# What Antibody Binders Need from Large Ribosomal Subunit Protein mL53

The target is large ribosomal subunit protein mL53 from *Penicillium*; the sequence shown may be one domain of it.

Target sequence: MISFALENPKTDQFTSRQPPCGPSHHQPQTATMTIPLATITSFRTAYNPFSRASRPCRLFLGMLRTPDTIPTSSPTHIDIQVKQLARTSTESPTMTVGFKGGKELTLDVGKRGLKIGDVIEEVSRVGRALQREASLKN

Starting antibody Fv, heavy chain (H:) then light chain (L:), each numbered sequentially from its first residue: VH: QVHLQQSGAELMKPGASVKISCKATGYNFTALFMEWVKQRPGHGLEWLGEISSDMDIAHYNEKFKGKATFTTDTSSNTAYMQLSSLTSEDSAVYYCSRLDWVGTLDYWGQGTSVTVSS VL: DIVMTQATPSIPVTPGESVSISCRSNKSLLSYSGNNDLYWFLQRPGQSPRLLIFRASNRASGVPDRFSGSGSGTAFTLRISRVEAADVGIYFCLQEDHEFDTFGAGTKLELK

Folding the sequences together gives this model.
């Protein structure tokens, strides 16, 4: 859905132009990063939306909500749970991404000082590994 | 195609308020943040802050808290910035810019000149 | 607060030369995950800023490969190989952190 365009040939299957999801809103003029959305089945996040440290959780949430992922009847549906923390909360923003096959990735965004690019890199790494494992089982 | 169209130049008196618009087309307005930047001659670029279009929650540069106020209208895909209690230090070109999926300011409006004359 | 310094306000160049533009911060920009959230923009005369480099070393879409970014921590460099007339303008660095964004004061690239 979201694609990652690079000049590096070794990432060709990860840098294909994005077939956008939901509106074609991420293809244009920046280097695109690709999340293998088809490998994601669930997403949980807890964050204080009044804290700037929570931006990666908010941005990633927006990336996951598309016309193809929202309907529960869709084969690409992503189950999303959001806990908005209070304005006064000092709790660290966190997220957990669930993948096909039951693997989960939990990121403590606040304690690790993660930015959205870091989140995308970590999620993409897990998703690509799962795609590779699936293709080897054939 | 992503485009950010800002409102026209403003000539203002000290003490007044002005509201600048930034109309977004070509992308899902509510999915991303809109950022505001000030440019004065000789002072470069200053980040004023950002607003999440779907939550109407803004983060301001502390220097500009109380000076600038951000809002959005999701029905028209338009972001707004209001400057209050104008002084000559507020004379500048103001830009809106989209924060993209990977945290970069990839599209900018054409700028809105505000001139505050005594 | 993070302060971004571009020590050279103007660099005169001749087309075909290579040039380097420096940007320094008073605090490390290296994230916990090992990325530097440092960005470079070009503002040509009469135009809005345009993104050139994101996360210190990645070229934005449509930016020629003669532009390259390098550096880590507190010191960063934008290198332009074989400068062209269209490269004239002001180059800004930007840092992004958890509290606020800060631009450098800019470095003007001008033809001799």
């Amino acid at each position: 859905m979201i694609s990652f365009a690079l000049e590096n040939p070794k990432t060709d299957q990860f840098t294909s132009r994005q077939p956008p999801c939901g509106p074609s809103h991420h293809q244009p003029q920046t280097a695109t990063m690709t999340i293998p959305l088809a490998t994601i089945t669930s997403f949980r996040t807890a964050y204080n939306p009044f804290s700037r440290a929570s931006r990666p959780c908010r941005l990633f949430l927006g990336m996951l909500r598309t016309p193809d992922t929202i309907p529960t009847s869709s084969p690409t549906h992503i189950d999303i749970q959001v806990k908005q923390l209070a304005r006064t909360s000092t709790e660290s923003p966190t997220m957990t991404v669930g993948f096909k096959g039951g693997k989960e990735l939990t990121l403590d965004v606040g304690k690790r000082g993660l930015k959205i690019g870091d989140v995308i890199e970590e999620v993409s790494r897990v998703g690509r590994a799962l795609q590779r494992e699936a293709s080897l089982k054939n | 195609q992503v485009h950010l169209q800002q409102s026209g130049a403003e000539l203002m008196k000290p003490g007044a308020s002005v509201k600048i618009s930034c109309k977004a087309t070509g992308y899902n307005f509510t999915a991303l943040f809109m950022e505001w930047v000030k440019q004065r001659p000789g002072h470069g670029l200053e980040w004023l802050g950002e607003i999440s279009s779907d939550m109407d929650i803004a983060h301001y540069n502390e220097k500009f808290k109380g000076k600038a106020t951000f809002t959005t209208d999701t029905s028209s895909n338009t972001a707004y910035m209001q400057l209050s209690s104008l002084t000559s230090e507020d004379s500048a070109v103001y830009y809106c810019s989209r924060l993209d999926w990977v945290g970069t300011l990839d599209y900018w409006g054409q700028g809105t000149s505000v001139t505050v004359s005594s | 607060d993070i302060v971004m310094t571009q020590a050279t306000p103007s660099i005169p160049v001749t087309p075909g030369e290579s040039v380097s533009i420096s940007c320094r911060s008073n605090k490390s920009l290296l994230s916990y995950s090992g990325n530097n959230d440092l960005y470079w923009f070009l503002q040509r005369p009469g135009q809005s800023p345009r993104l050139l480099i994101f996360r210190a070393s990645n070229r934005a879409s449509g930016v020629p490969d003669r532009f390259s970014g390098s550096g880590s921590g507190t010191a960063f460099t934008l290198r332009i190989s074989r400068v062209e007339a269209a490269d004239v303008g002001i180059y800004f660095c930007l840092q992004e952190d958890h509290e606020f964004d800060t631009f450098g004061a800019g470095t003007k690239l001008e033809l001799k």

All the structures and binding effects described here come from computation; none has been measured in a laboratory.

## L:Phe100Pro

Q: The starting design is the first running best. In its light chain, Phe100 sits in CDR-L3 and only grazes target Arg52. The substitution is L:Phe100Pro, which trades a large aromatic ring for a small, rigid residue. How does the mutant fare?

A: It is predicted to improve binding, and the substitution is carried forward. Pro100 itself has no steady contact with the target. The changes lie elsewhere, as the modelled pose shifts: H:Ala31 now packs against target Gly62, H:His59 against target Phe50, and the backbone of L:Asp97 hydrogen-bonds to target Lys115. In exchange, H:Trp47 and H:Glu50 lose their contacts with target Arg52, though H:Glu50 keeps its salt bridge with target Arg55. Proline restricts a loop's backbone, so a steadier CDR-L3 is one possible reason, but the contacts alone do not settle it.

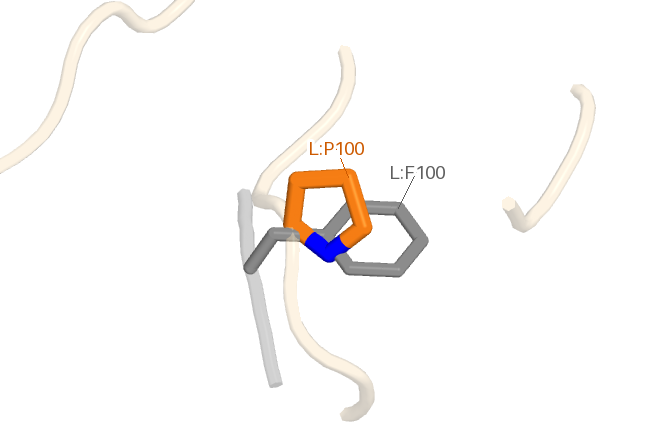
L:Phe100Pro in close-up, with the old side chain gray and the new one orange (target residues would be blue, but none is close enough to be drawn), and the old binder laid onto the new pose. Dashes in these pictures mark polar contacts in a single prediction; the description keeps to bonds found in a majority of the models.

## H:Asp54Met

Q: H:Asp54 lies in CDR-H2, where it packs against target Arg58 and forms a salt bridge with it. The substitution is H:Asp54Met, from a short acidic side chain to a longer, uncharged one. What happens to the running best?

A: The mutant is predicted to impair binding, so the running best is unchanged. Met54 leaves Arg58 and makes only slight contact with target Leu61 and Gly62. The backbone hydrogen bonds from H:Thr30 and H:Ala31 to Arg58 disappear as well. A likely reason is charge: methionine cannot form a salt bridge with arginine.

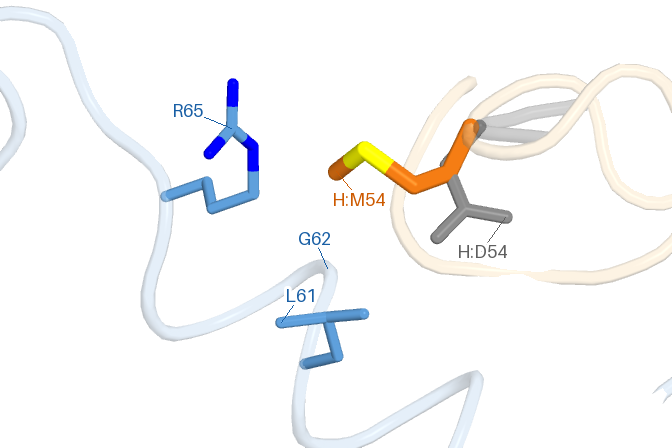
H:Asp54Met in close-up, with target Leu61, Gly62 and Arg65 drawn and the old binder laid onto the new pose.

## H:Ser52Asp + L:Ser31Thr

Q: Two substitutions arrive together. H:Ser52, in CDR-H2, hydrogen-bonds to target Arg58 and becomes aspartate. L:Ser31, in CDR-L1, hydrogen-bonds to target Asp118 and becomes threonine. Does the pair help or hurt?

A: This mutant is predicted to improve binding, and both substitutions join the running best. Asp52 now packs against Arg58 and forms a salt bridge with it, while H:Asp54 loses its own. Thr31 keeps the hydrogen bond to Asp118 and adds packing against target Lys115. There is a cost, since H:His59 loses its contacts with target Phe50. Placing a negative charge beside Arg58 probably helps, but the two substitutions were not tested apart, so neither can claim the gain.

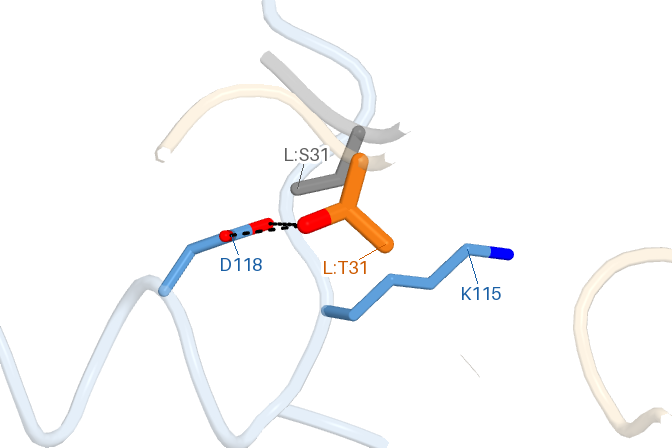
L:Ser31Thr in close-up, with target Lys115 and Asp118 drawn.

## H:Thr30Lys

Q: H:Thr30 is in CDR-H1, and its backbone hydrogen-bonds to target Arg58. H:Thr30Lys replaces a small polar side chain with a long, positively charged one. What should follow?

A: Predicted binding is essentially unchanged, and the running best stands. Lys30 keeps the backbone hydrogen bond to Arg58, and H:His59 regains packing against target Phe50. The result makes sense if the useful contact at this position belongs to the backbone, which the substitution leaves in place.

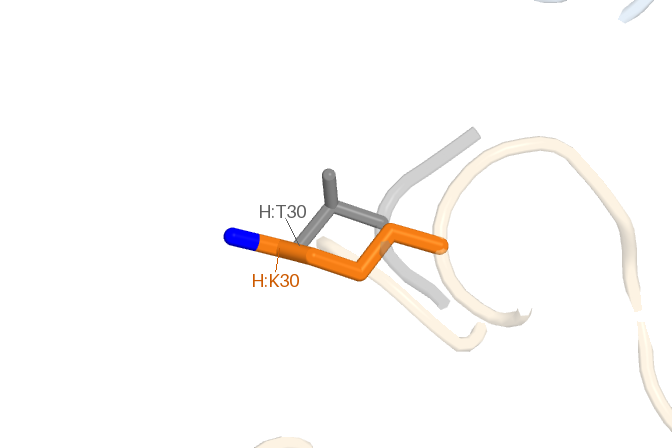
H:Thr30Lys in close-up, with no target residue close enough to be drawn.

## H:Ile57Leu + H:Leu99Ala

Q: H:Ile57, in CDR-H2, packs against target Pro49 and Phe50. H:Leu99, in CDR-H3, packs against target Arg55 and Leu59. The first becomes leucine, a side chain of the same size but different shape; the second is cut back to alanine. How much does this matter?

A: A great deal: the mutant is predicted to impair binding severely, and the running best stays. Leu57 still packs against Pro49 and Phe50, whereas Ala99 only brushes Arg55 and no longer reaches Leu59. H:Trp47 and H:Glu50 regain contacts with target Arg52, while L:Glu96 loses a backbone hydrogen bond to it. The shorter side chain at 99 may contribute, but the pair is not separated and the contacts do not account for so large a drop.

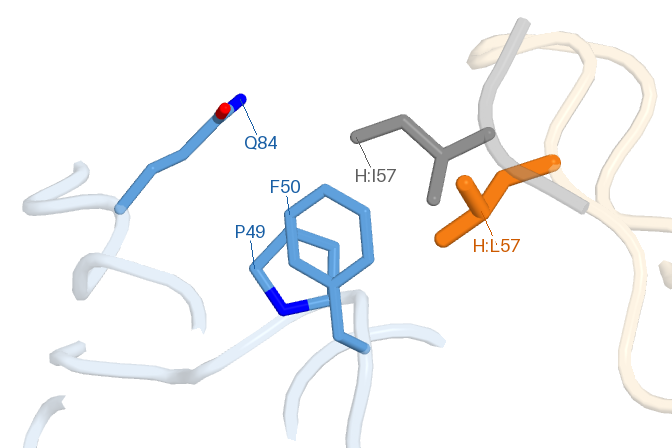
H:Ile57Leu in close-up, with target Pro49, Phe50 and Gln84 drawn.

## H:Tyr107Asn

Q: H:Tyr107, in CDR-H3, has only a marginal contact with target Leu6. H:Tyr107Asn swaps its aromatic ring for a small polar group. Is the ring missed?

A: Apparently not, since the mutant is predicted to bind about as well as the running best, which is kept. Asn107 has no steady contact with the target. L:Thr31 stops packing against target Lys115, and L:Glu96 loses its backbone hydrogen bond to target Arg52, yet the prediction holds level. The tyrosine probably contributed little here to begin with.

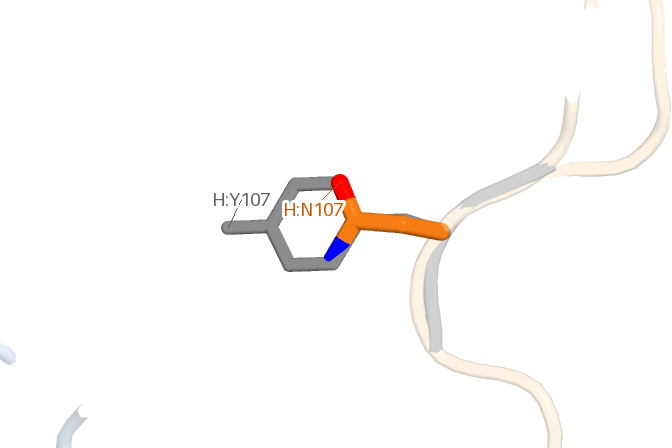
H:Tyr107Asn in close-up, with no target residue close enough to be drawn and the old binder laid onto the new pose.

## H:Gly26Thr + L:Ser61Thr

Q: H:Gly26, in CDR-H1, has no steady contact with the target. L:Ser61, in CDR-L2, packs against target Leu6. Both become threonine. Can such modest substitutions change the outcome?

A: They can: together they are predicted to impair binding, and neither is kept. Thr26 makes no steady contact, and Thr61 loses the one to Leu6. CDR-H1 suffers too, as H:Thr30 and H:Ala31 lose their backbone hydrogen bonds to target Arg58. New contacts from H:Trp47 and H:Glu50 to target Arg52, and from H:Met55 to Arg58, do not make up the difference. Glycine is unusually flexible, so replacing it may disturb CDR-H1, but the pair leaves the cause open.

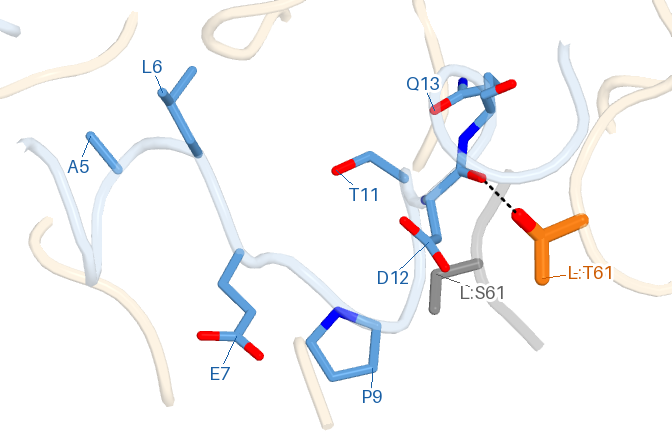
L:Ser61Thr in close-up, with target residues including Leu6, Pro9 and Thr11 drawn.

## H:Asp54Gly

Q: Position 54 of CDR-H2 returns, in a changed setting. With Asp52 in the running best, H:Asp54 only grazes target Arg58. H:Asp54Gly removes the side chain altogether. What now?

A: Predicted binding stays about the same, and the running best is retained. Gly54 still lies just within reach of Arg58. H:His59 regains packing against target Phe50, while L:Asn35 loses a hydrogen bond to target Asp118. Since Asp52 already supplies a negative charge to Arg58, a second one at 54 may be dispensable.

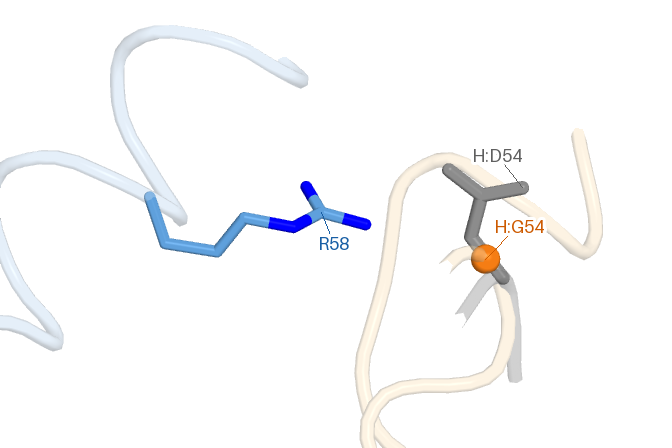
H:Asp54Gly in close-up, with target Arg58 drawn.

## H:Phe33Gly + H:Tyr107Phe

Q: H:Phe33, in CDR-H1, packs against target Arg58 and Leu59, and is replaced by glycine. H:Tyr107, in CDR-H3, barely meets target Leu6, and becomes phenylalanine. Where does this leave the design?

A: Far behind: the mutant is predicted to impair binding severely, and the running best holds. Neither Gly33 nor Phe107 has a steady contact with the target. The backbone hydrogen bonds from H:Thr30 and H:Ala31 to Arg58 are also lost. Glycine offers no side chain to cover Arg58 and Leu59, which is the likelier source of harm given that Tyr107Asn was neutral, though this pair does not prove it.

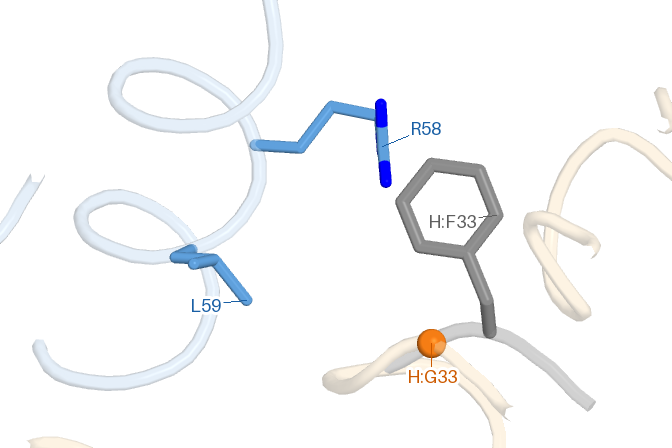
H:Phe33Gly in close-up, with target Arg58 and Leu59 drawn.

## H:Phe33Asp + H:Asp54Phe

Q: Here H:Phe33, still packed against target Arg58 and Leu59, becomes aspartate, while H:Asp54, still only grazing Arg58, becomes phenylalanine. Can an acid at 33 and a ring at 54 do the job?

A: This mutant, too, is predicted to impair binding severely, and it is set aside. Asp33 does form a salt bridge with Arg58, but the packing against Leu59 is gone, and Phe54 only touches the edge of target Arg65. H:Thr30 loses its backbone hydrogen bond to Arg58. The small acid probably cannot replace the ring's nonpolar surface, although Phe54 may share the blame.

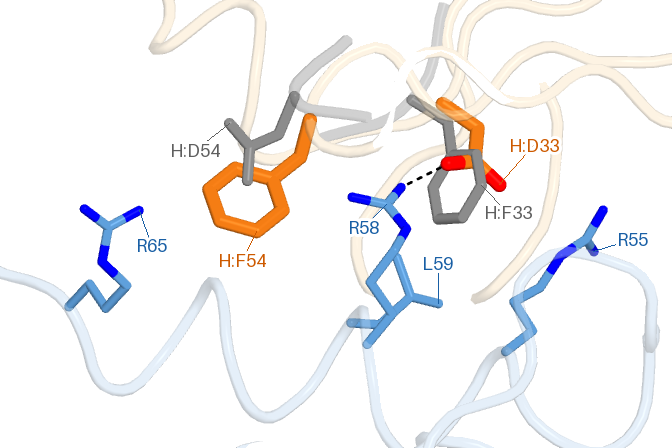
H:Phe33Asp and H:Asp54Phe in close-up, with target Arg55, Arg58, Leu59 and Arg65 drawn.

## H:Leu99Asn

Q: H:Leu99, in CDR-H3, packs against target Arg55 and Leu59. H:Leu99Asn makes the side chain polar, and this time nothing else changes. Does the position tolerate it?

A: It does, with no real change in predicted binding, and the running best remains. Asn99 only skims Arg55 and loses Leu59. Meanwhile H:Glu50 gains a salt bridge with target Arg52 and packs against Arg55. Losing the contact with Leu59 therefore need not be costly in itself. The contacts do not explain why this mutant holds level when Ile57Leu + Leu99Ala fell so far.

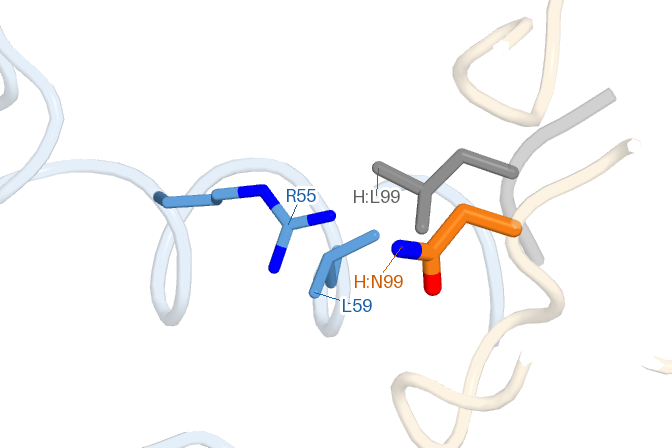
H:Leu99Asn in close-up, with target Arg55 and Leu59 drawn.

## H:Leu99Tyr + H:Tyr107His

Q: H:Leu99, with the same packing against target Arg55 and Leu59, now becomes tyrosine, while H:Tyr107, close to target Leu6 but hardly in contact, becomes histidine. Does a larger side chain at 99 gain anything?

A: Nothing noticeable: the mutant is predicted to match the running best, which is not replaced. Tyr99 keeps the packing against Arg55 and Leu59 and adds a hydrogen bond to Arg55, while His107 has no steady contact. Tyrosine is large enough to preserve the leucine's packing, which fits a level result, but the contacts do not show why the added hydrogen bond brings no gain.

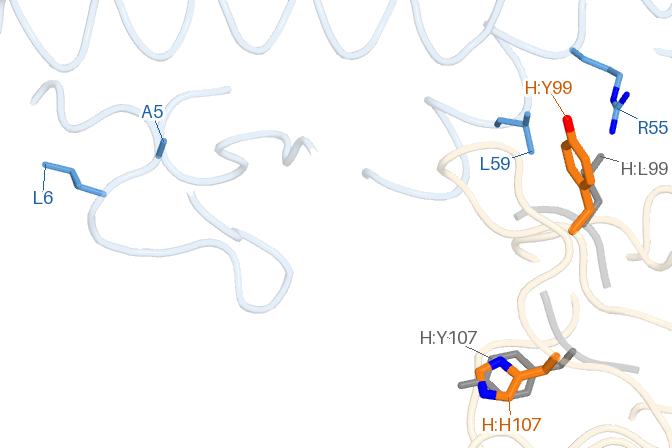
H:Leu99Tyr and H:Tyr107His in close-up, with target Ala5, Leu6, Arg55 and Leu59 drawn.

## H:Glu50His + H:Trp101Leu

Q: H:Glu50, in CDR-H2, forms a salt bridge with target Arg55. H:Trp101, in CDR-H3, packs against target Met63. They become histidine and leucine. Which way does the prediction move?

A: Sharply down: the mutant is predicted to impair binding severely, and the running best stays. His50 has no steady contact with the target, while Leu101 still packs against Met63. Losing the negative charge opposite Arg55 is a plausible cause, but the smaller side chain at 101 could also matter, and nothing here separates them.

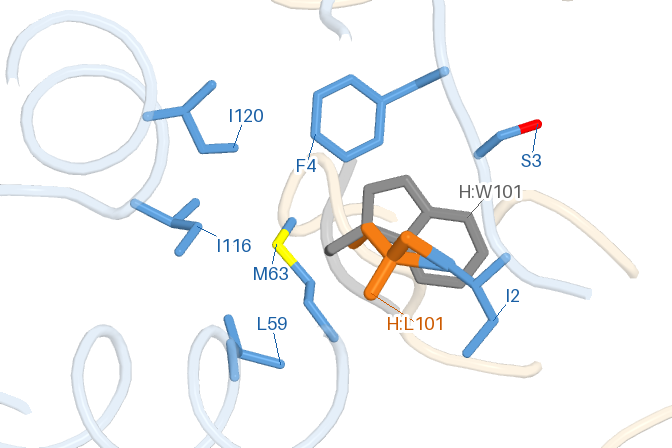
H:Trp101Leu in close-up, with target residues including Phe4, Leu59, Met63 and Ile116 drawn.

## H:Gly26Arg + H:Glu50Thr

Q: H:Gly26, in CDR-H1 and without steady contact, becomes arginine. H:Glu50, again paired with target Arg55 in a salt bridge, becomes threonine, which is polar but uncharged. Is polarity enough?

A: The mutant is predicted to impair binding severely, and neither substitution is kept. Thr50 manages a hydrogen bond to Arg55, and Arg26 finds no steady contact. The modelled binder also takes up a different pose. An uncharged threonine is likely a poor substitute for glutamate beside an arginine, though Arg26 may have played a part.

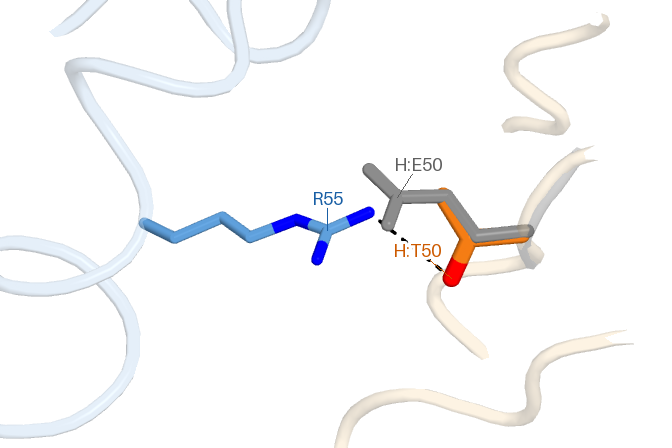
H:Glu50Thr in close-up, with target Arg55 drawn and the old binder laid onto the new pose.

## H:Met34Ile + L:Thr31Tyr

Q: H:Met34, in CDR-H1, has no steady contact with the target and becomes isoleucine. L:Thr31, in CDR-L1, packs against target Lys115 and hydrogen-bonds to target Asp118; it becomes tyrosine. Is that a good exchange?

A: The mutant is predicted to improve binding, and both substitutions enter the running best. Tyr31 still packs against Lys115 but gives up the hydrogen bond to Asp118, and L:Ser33 and L:Asn35 lose contacts with Asp118 too. In return, L:Asp37 forms a salt bridge with Lys115, and H:Trp101 packs against target Ile116. Tyrosine's broad aromatic surface may suit the long lysine side chain, but Ile34, which touches nothing steadily, cannot be ruled out as a contributor.

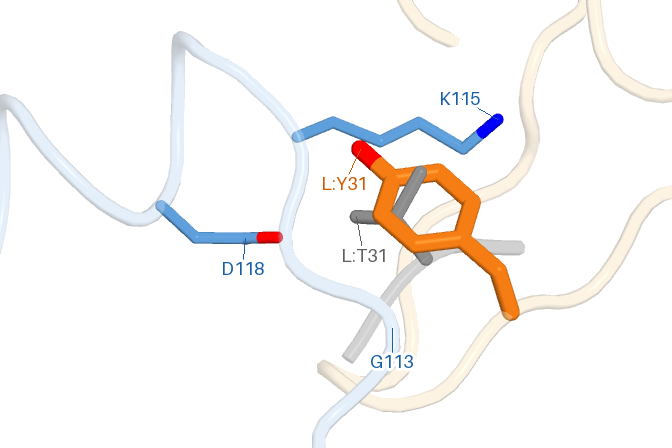
L:Thr31Tyr in close-up, with target Gly113, Lys115 and Asp118 drawn.

## The Final Design

This last mutant is the overall best, and its predicted binding is far better than that of the starting design. It carries H:Met34Ile, H:Ser52Asp, L:Ser31Tyr (reached by way of threonine) and L:Phe100Pro.

Final design: VH: QVHLQQSGAELMKPGASVKISCKATGYNFTALFIEWVKQRPGHGLEWLGEIDSDMDIAHYNEKFKGKATFTTDTSSNTAYMQLSSLTSEDSAVYYCSRLDWVGTLDYWGQGTSVTVSS VL: DIVMTQATPSIPVTPGESVSISCRSNKSLLYYSGNNDLYWFLQRPGQSPRLLIFRASNRASGVPDRFSGSGSGTAFTLRISRVEAADVGIYFCLQEDHEPDTFGAGTKLELK

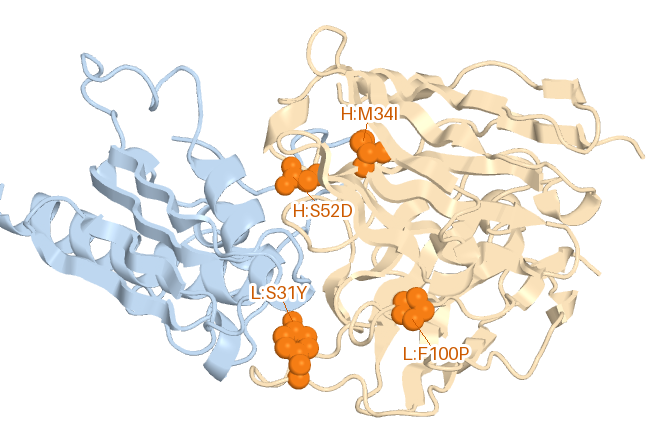
The whole final complex, with the target pale blue, the binder pale orange, and the side chains that differ from the start shown as orange spheres.

## What This Target Wants from a Binder

The predictions favor a heavy chain that answers the target's arginines with negative charge. Glutamate at H:50 faces Arg55, and both mutants that lost it fell far, though each carried a second substitution. Arg58 favors an acid in CDR-H2: aspartate at H:52 came with a gain, and once it was there, H:54 could be glycine at no cost.

Charge is not enough everywhere. H:33 appears to want an aromatic side chain over Arg58 and Leu59; glycine and aspartate both came with severe losses, again in pairs. H:30 contributes through its backbone and accepts lysine. H:99 takes leucine, asparagine or, in a pair, tyrosine; alanine appeared only in a mutant that failed badly. H:107 looks tolerant. H:Trp101 packs against Phe4, Leu59, Met63 and Ile116 in the final model, so a large aromatic residue is the cautious choice there.

In the light chain, tyrosine at L:31 and aspartate at L:37 both meet Lys115, and proline at L:100 is favored without touching the target. The predictions advise against removing the acid at H:50 or the ring at H:33, and suggest caution in replacing H:Gly26, since both mutants that did so lost ground, though never with that substitution alone.